Designing a nanobody against a YCII-related protein

The target is a YCII-related domain-containing protein from Actinomycetes, possibly a single domain of it, with this sequence: MPFYLVRYAYTGDPAGRDAHRPEHKTYLAAAADRGLILGSGPFAAGEDPGAAMIYDAADRQDVVDVVEGDPFRKHGYVASYDITEWIPIVGPWAVAAVGGKS

The binder is a nanobody that starts as: QVQLQESGGGLVQAGGSLRLSCAVSGSNIIIISAGWYRQAPGKQREFVASILSNGITSYRDSVKGRFTISRDNAKNTVYLQMNSLKPEDTAVYYCNAAISRRSNRNRVRYYWGQGTQVTVSS

The two are predicted to dock like this:
């Protein structure tokens, strides 16, 4: 299936995100258990507030559906996001992608 | 240049109904999702309802069965039908939309309306 890079840009409400982080992490963990998310994490301290995720999903709409159900989106902590189809050429994800051989 | 304009708020008796509208304007836009939030004085803003472009809806538990979200794609308008209103529903209601441009569908931004007051008297 295609891989997607997703990046969130957060609003300026870190206290709100902290309060709802357990729900957000539970939600993303469920998506990871289904094999939809291969990796997820926030940007480090000192970077612009946000997060990056790697999806293995059938299409872009599946990614949108997960993002729009995220508690951080539902509580209004996401200002914007990007979705970019990504082709893993090197590394363990290139092996996992059926079409990754070249 | 994306604008969200709410209308349809007002004063209503408990048990009554209101229909909120949110008109979304802008050139070459795609509405990925739309929804309604509300905020009472001194309280945190809370999610009320959402509708995705594929028709999936979600509701806050306290409004399920009373509120219905819908959209009219020809008018780029989102509606919230509010029935069996209770004093606890009194709040400013905000429209929210996830919007991308046809020229850059990879980038999705969230936009908010200015809010419309709903007051439910007992």
């Amino acid at each position: 299936m295609p891989f997607y890079l997703v990046r969130y840009a957060y609003t300026g409400d870190p206290a709100g995100r902290d309060a709802h982080r357990p729900e957000h992490k539970t939600y993303l963990a469920a998506a990871a258990d289904r094999g939809l998310i291969l990796g997820s994490g926030p940007f480090a301290a000192g970077e612009d507030p946000g997060a990056a995720m790697i999806y293995d999903a059938a299409d872009r709409q599946d990614v949108v559906d997960v993002v729009e159900g995220d508690p951080f989106r539902k509580h209004g902590y996401v200002a914007s996001y990007d979705i970019t189809e990504w082709i893993p050429i090197v590394g363990p994800w290139a092996v996992a992608a059926v079409g990754g051989k070249s | 240049q994306v604008q969200l304009q709410e209308s349809g708020g007002g004063l209503v008796q408990a048990g009554g109904s209101l229909r909120l509208s949110c008109a979304v304007s802008g050139s070459n836009i795609i509405i990925i999702s739309a929804g309604w939030y509300r905020q009472a004085p001194g309280k945190q803003r809370e999610f009320v309802a959402s509708i995705l472009s594929n028709g999936i809806t979600s509701y806050r538990d306290s409004v399920k069965g009373r509120f219905t979200i819908s959209r009219d794609n020809a008018k780029n308008t989102v509606y919230l039908q509010m029935n069996s209103l209770k004093p606890e529903d009194t709040a400013v209601y905000y429209c929210n939309a996830a919007i991308s441009r046809r020229s850059n569908r990879n980038r999705v931004r969230y936009y908010w309306g200015q809010g419309t007051q709903v007051t439910v008297s007992s």

Numbering runs sequentially along each chain, not by an antibody scheme. The target site combines a charged helical surface, including R60, Q61, D62, D65, E68, R73 and K74, with a strand from A79 to T84 and nearby loops. However plausible they look, all structures and binding effects here are computed predictions, not measurements.

At the start, the binder's CDR3 lies along that strand, with N106, V108 and Y110 making backbone hydrogen bonds to target I83, Y81 and A79, respectively. The side chain of Y110 hydrogen-bonds to target E68 and nestles among E68, R73, V78, A79 and Y81. Binder S33, Y37, L52, N54 and N96 meet the helical surface.

What does N54R+R107P+Y110Q do to the starting design? It ranks far lower. The mutations replace the binder side chains that bond to target D65, D82 and E68. No reliable complex emerges for this candidate, so its new contacts are unknown and no single mutation can be blamed.

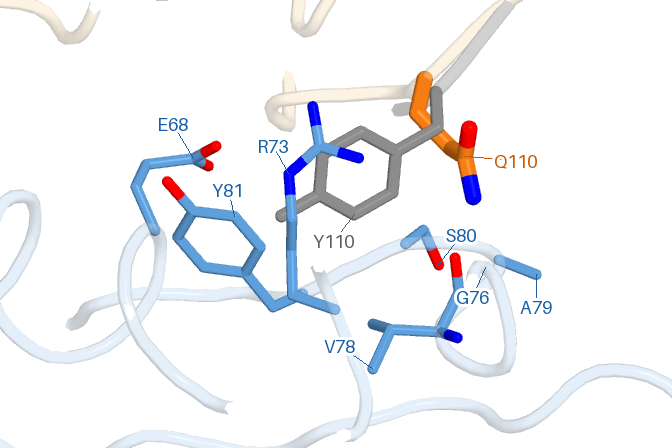
Y110Q is overlaid on the earlier pose near target E68, R73 and Y81, with the old side chain gray, the new one orange and target residues blue. Here and below, any dashes link polar atoms that lie close in one sampled model; the description keeps to bonds found in a majority of the models.

How does N96H+R109T+Y110R fare? It is expected to hurt greatly. Originally, binder N96 hydrogen-bonds to target R73 and R109 rests against target S80. The candidate cannot be placed with confidence, though an arginine at 110 could bring positive charge uncomfortably near target R73.

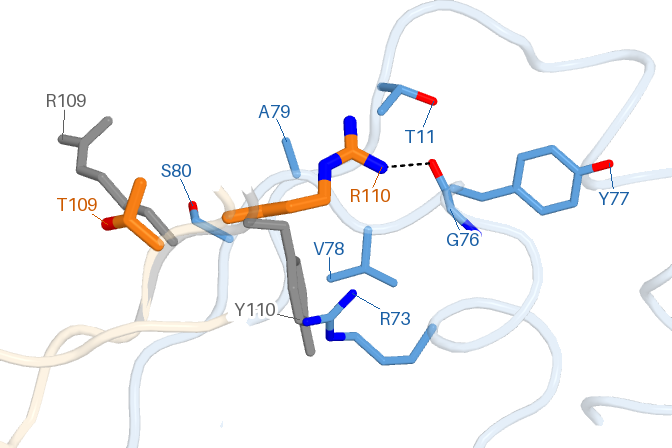
Y110R and R109T are shown with target R73, V78, A79 and S80.

Does R107N+Y110N help or hurt? The pair ranks far below the start. Binder N107 makes a hydrogen bond to target D82 where arginine made a salt bridge. N110 keeps the backbone bond to target A79 but loses the tyrosine's packing and its bond to E68. These losses probably outweigh a new contact between binder F47 and target K74.

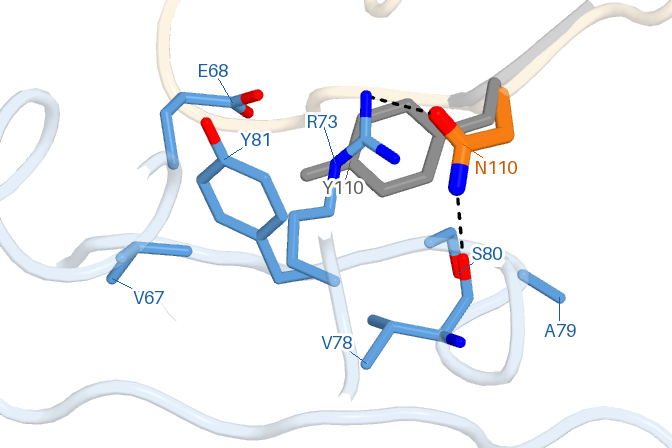
Y110N is shown among target E68, R73, V78, A79 and Y81.

What follows from S33D+V108G+Y110Q? The ranking falls steeply, and the binding arrangement is uncertain. Binder S33, in CDR1, hydrogen-bonds to target E68 and R73, and an aspartate there might be repelled by E68. Glycine at 108 removes the side chain lying against target Y81, while the ring at 110 disappears too.

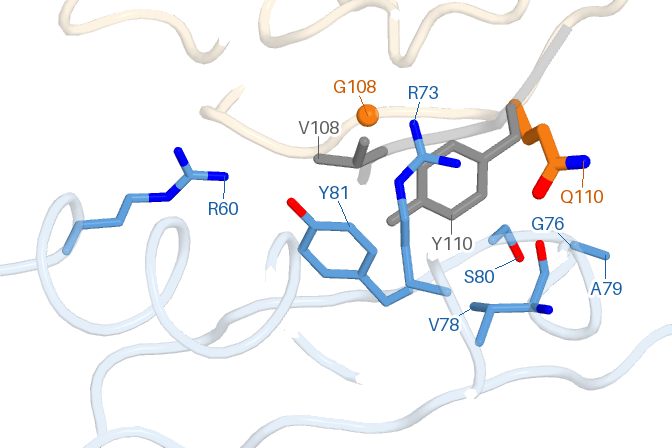
Y110Q and V108G are overlaid on the earlier pose beside target R73, A79 and Y81.

Where does S33T+R105N+N106T rank? Far lower than the start. Binder S33 bonds to target E68 and R73, N106 lies against target I83, and R105 has no lasting contact. Branched threonines might fit poorly at 33 or 106, but without a dependable complex the contacts cannot explain the drop.

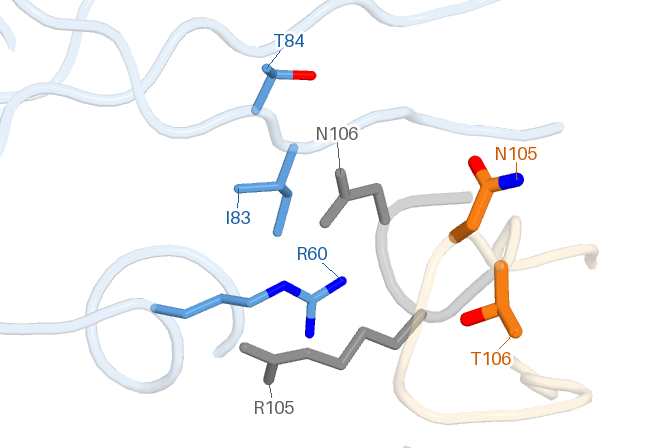
N106T and R105N are overlaid on the earlier pose near target R60, I83 and T84.

What is the effect of N54F+R105K+Y110R? A large loss of binding is predicted, with no trustworthy placement of the nanobody. Phenylalanine cannot reproduce the hydrogen bond from binder N54 to target D65, and arginine again replaces the ring beside target R73. Either could contribute.

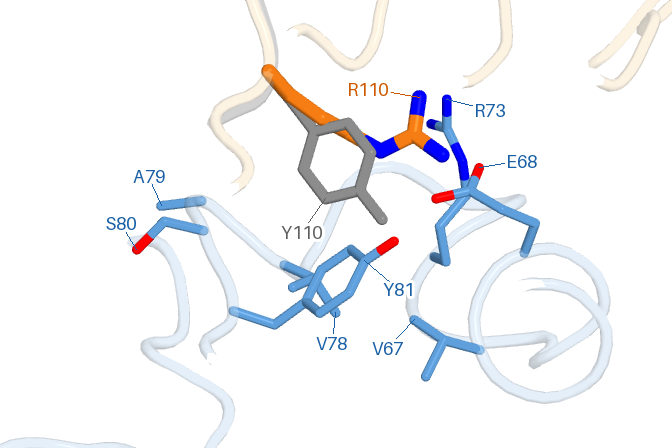
Y110R is overlaid on the earlier pose among target E68, R73, V78 and Y81.

How does S33Y+N96L+R109M compare with the start? It ranks much lower, so the starting sequence remains the best design so far. Binder S33 and N96 both offer small polar groups to target R73. A bulky tyrosine and a nonpolar leucine plausibly disrupt that arrangement, although the modelled complex is too uncertain to show it.

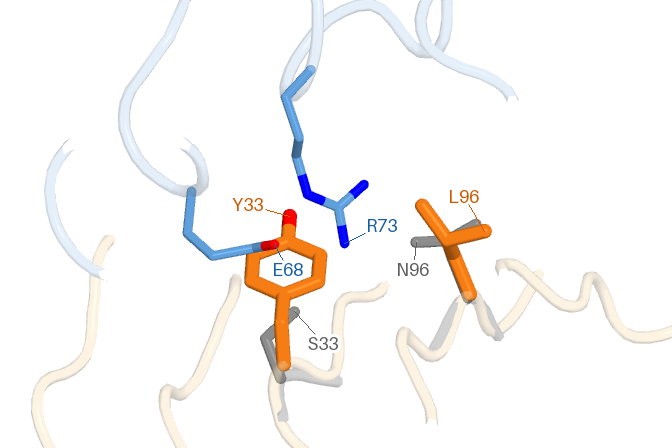
S33Y and N96L are overlaid on the earlier pose beside target E68 and R73.

What happens with S53T+N54R+R107P? This candidate ranks higher and becomes the best design so far. In CDR2, S53 only grazes target Q61, whereas T53 hydrogen-bonds to it. R54 replaces a hydrogen bond to target D65 with salt bridges to D62 and D65, and also leans on Q61. A long, positive side chain suits this acidic patch.

In CDR3, P107 gives up the salt bridge to target D82. Binder N106 shifts its packing from target I83 to D82 and bonds differently to the I83 backbone, while R105 settles against target R60. The CDR2 gains probably outweigh the cost. N54R and R107P also appeared in the first candidate, so its drop points to Y110Q, the absence of S53T, or both.

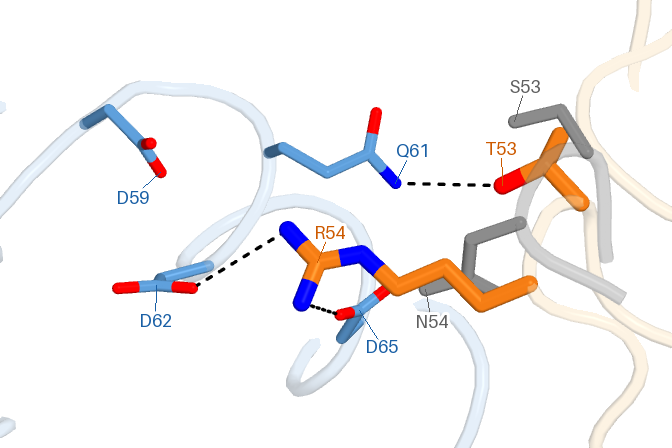
N54R and S53T are shown with target Q61, D62 and D65.

What does N106G+R109K+Y110D do to this new design? It is expected to hurt badly, and no convincing complex is found. Glycine removes the binder side chain that reaches target R60, D82 and I83, while aspartate at 110 would trade a well-packed ring for negative charge near target E68. Binder R109 has only light contacts to lose.

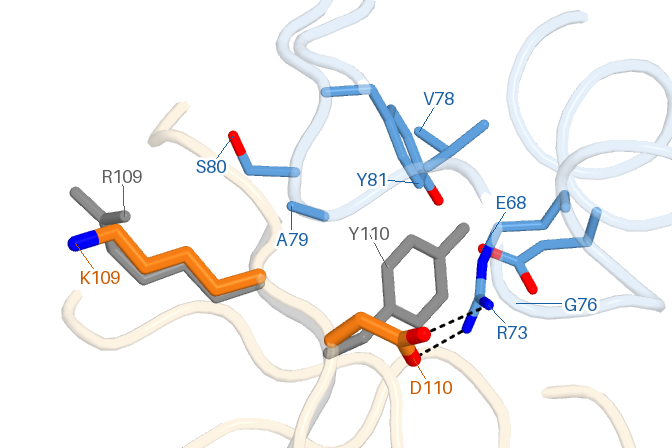
Y110D and R109K are shown near target E68, R73, A79 and S80.

How does S33R+S58D+N96G turn out? It ranks far lower. Binder R33 gains a salt bridge to target E68 and D58 gains one to K74, but R33 also sits near the like charge of target R73. G96 and framework Y37 lose their hydrogen bonds to that arginine, Y37 comes off target K74, and T53 loses its bond to Q61. New salt bridges apparently cannot repay this disruption.

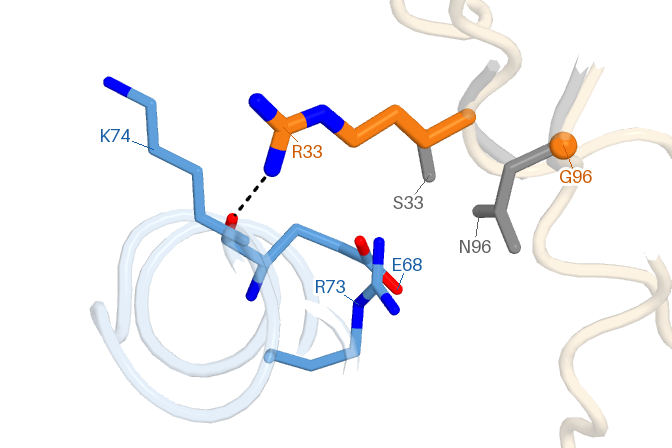
S33R and N96G are shown with target E68, R73 and K74.

Is R105P+P107T+Y110D a gain or a loss? It is predicted to be a large loss. Binder D110 forms a salt bridge with target R73 and holds on to A79, but the tyrosine's broader packing and its bond to E68 vanish. P105 makes no steady contact, T107 only skims the strand, and binder Y37 loses contacts with target R73 and K74. Restored backbone pairing between N106 and target I83 seems too little to compensate.

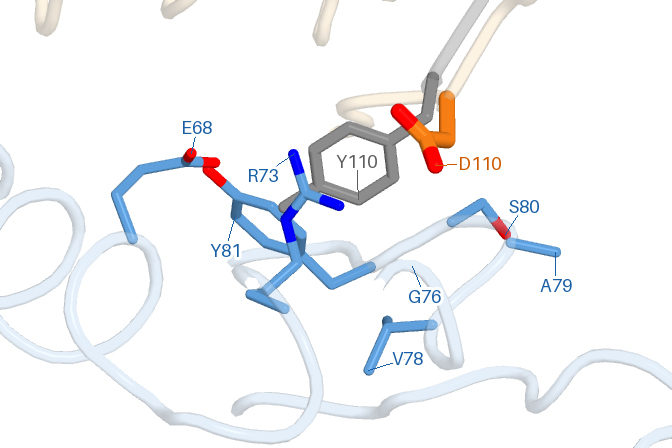
Y110D is shown among target E68, R73, A79 and Y81.

What comes of I32V+R105P? The pair is expected to help, and both mutations are carried forward. Binder R105 lies against target R60 and bonds to it through the backbone, at the price of bringing positive charges together. P105 keeps those contacts without the charge. V32, like the isoleucine before it, only brushes target V64, E68 and Y81. Relief of repulsion is therefore the likelier explanation, though neither mutation is tested alone.

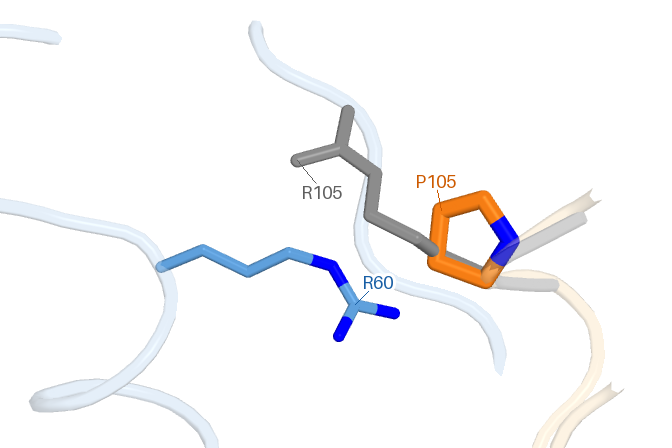
R105P is shown beside target R60.

Where does S58D+A98S+Y110Q land? It ranks higher and is now the best design so far. In CDR2, D58 turns a faint contact with target K74 into a salt bridge. In CDR3, S98 hydrogen-bonds to target E68 and R73, which alanine scarcely reaches. Q110 gives up the tyrosine's contacts with those residues, keeps the backbone bond to target A79 and adds a bond to the backbone of G76.

Binder V32 now presses on target E68 and F47 on K74, although Y37 loses its bond to R73. Y110Q and S58D each appeared in much poorer candidates, so context seems to matter. One reading is that S98 takes over the tyrosine's polar role, leaving glutamine free to engage the loop.

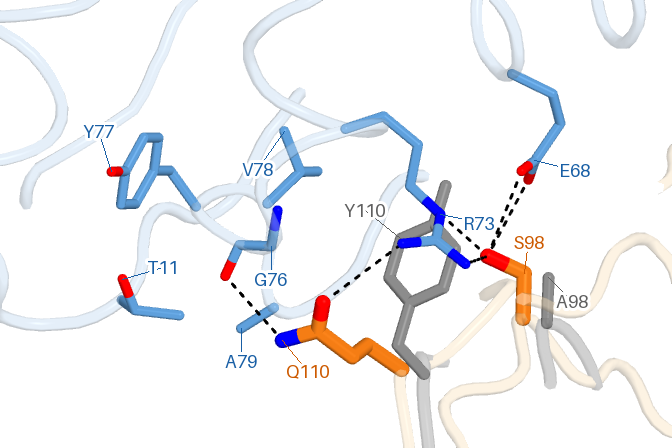
Y110Q and A98S are shown with target E68, R73, G76 and A79.

What is the result of R54N+S98A? It ranks lower. Binder N54 offers only a hydrogen bond to target D65 in place of salt bridges to D62 and D65, and A98 loses the serine's bonds to target E68 and R73. This supports the value of R54 and S98 together without separating their shares.

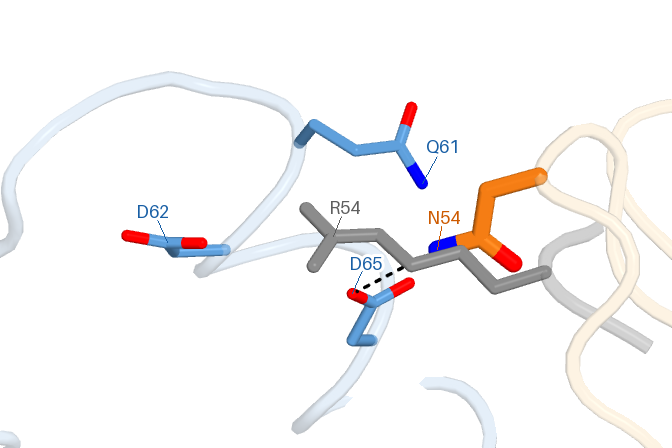
R54N is shown with target Q61, D62 and D65.

How does R54T+Q110Y perform? It is expected to hurt considerably. Binder T54 rests on target Q61 but makes no salt bridges. Y110 regains packing against target R73, V78 and Y81, yet loses the G76 contacts and does not recover its bond to E68, perhaps because binder S98 now supplies one. Both mutations may contribute.

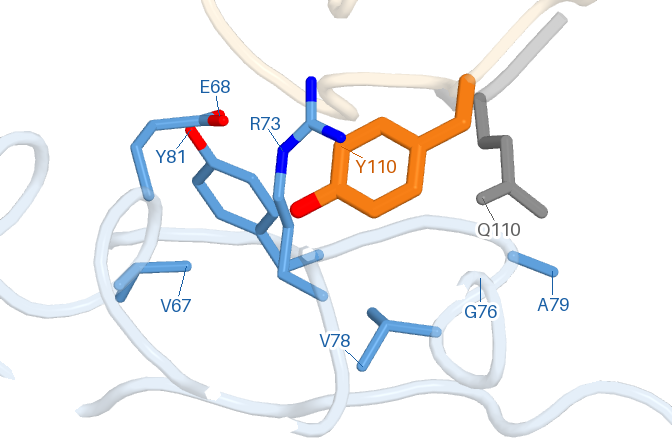
Q110Y is shown among target E68, R73, G76, V78 and Y81.

Which way does T53Q+R54N+P107L move the ranking? Sharply down. Binder Q53 and N54 keep only glancing contact with target Q61 and D65, and L107 engages the strand no more than proline does. The nanobody also shifts, loosening P105 from target R60 and N106 from D82. Loss of the CDR2 anchor may unsettle the wider interface.

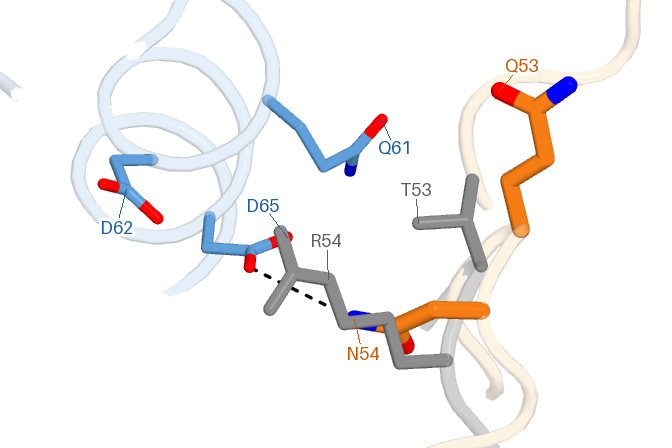
R54N and T53Q are shown with target Q61, D62 and D65.

What about T53V+A97P+R109S? This candidate ranks far lower. Valine matches threonine's shape but lacks the hydroxyl for bonding to target Q61, and S109 loses the arginine's packing on target S80. Proline at 97, where alanine hardly meets the target, may distort the base of CDR3. Binder S33 also loses its bond to target R73, and Q110 moves from target G76 to R73.

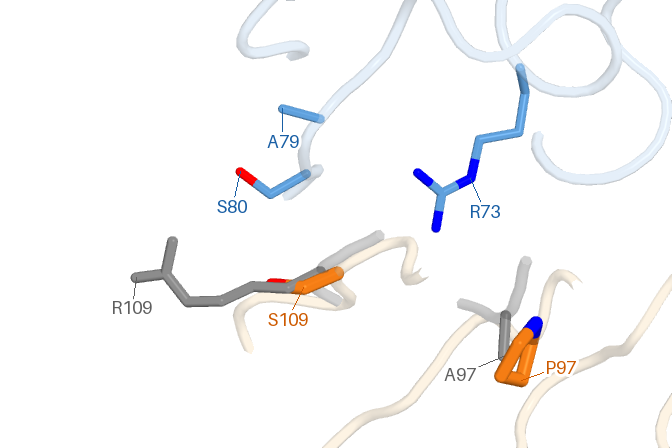
R109S and A97P are shown near target R73, A79 and S80.

What does V32S+P105T+N106S bring? It is expected to hurt greatly, and the nanobody's position is left unresolved. The mutations alter binder residues that lie against target E68, R60 and D82, respectively. Shorter side chains at 32 and 106 and the loss of proline's rigidity are possible causes.

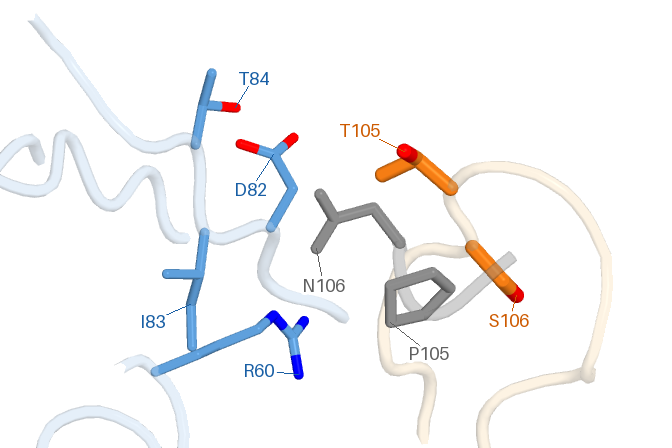
N106S and P105T are overlaid on the earlier pose beside target R60, D82 and I83.

The best design overall carries I32V+S53T+N54R+S58D+A98S+R105P+R107P+Y110Q. It ranks far higher than the start and has a confidently predicted interface. Its sequence is: QVQLQESGGGLVQAGGSLRLSCAVSGSNIIIVSAGWYRQAPGKQREFVASILTRGITDYRDSVKGRFTISRDNAKNTVYLQMNSLKPEDTAVYYCNASISRRSNPNPVRQYWGQGTQVTVSS

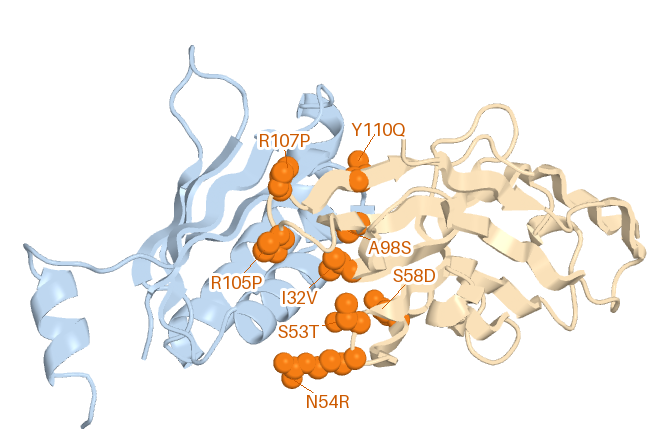
The whole final complex is shown with the target pale blue, the binder pale orange and the side chains that differ from the start as orange spheres.

The predictions favor a binder that matches the helical surface charge by charge: arginine at 54 for target D62 and D65, aspartate at 58 for K74, and threonine at 53 for the polar Q61. Around target E68 and R73, where opposite charges sit together, they favor small, neutral hydrogen-bonding residues, namely binder S33, N96 and S98. Binder V32 and L52 add packing against target E68, as Y37 and F47 do against K74.

Along the strand, the favored CDR3 keeps backbone bonds from V108 and position 110 to target Y81 and A79, with R109 against S80, N106 reaching D82 and I83, and an uncharged P105 beside R60. Position 110 suits tyrosine in the earlier designs, or glutamine when S98 and D58 accompany it. Since the mutations come in groups, the cautions are inferences, but the predictions argue against a charge at 110, bulk or charge at 33, and giving up the polar contacts at 53, 54, 96, 98 and 106.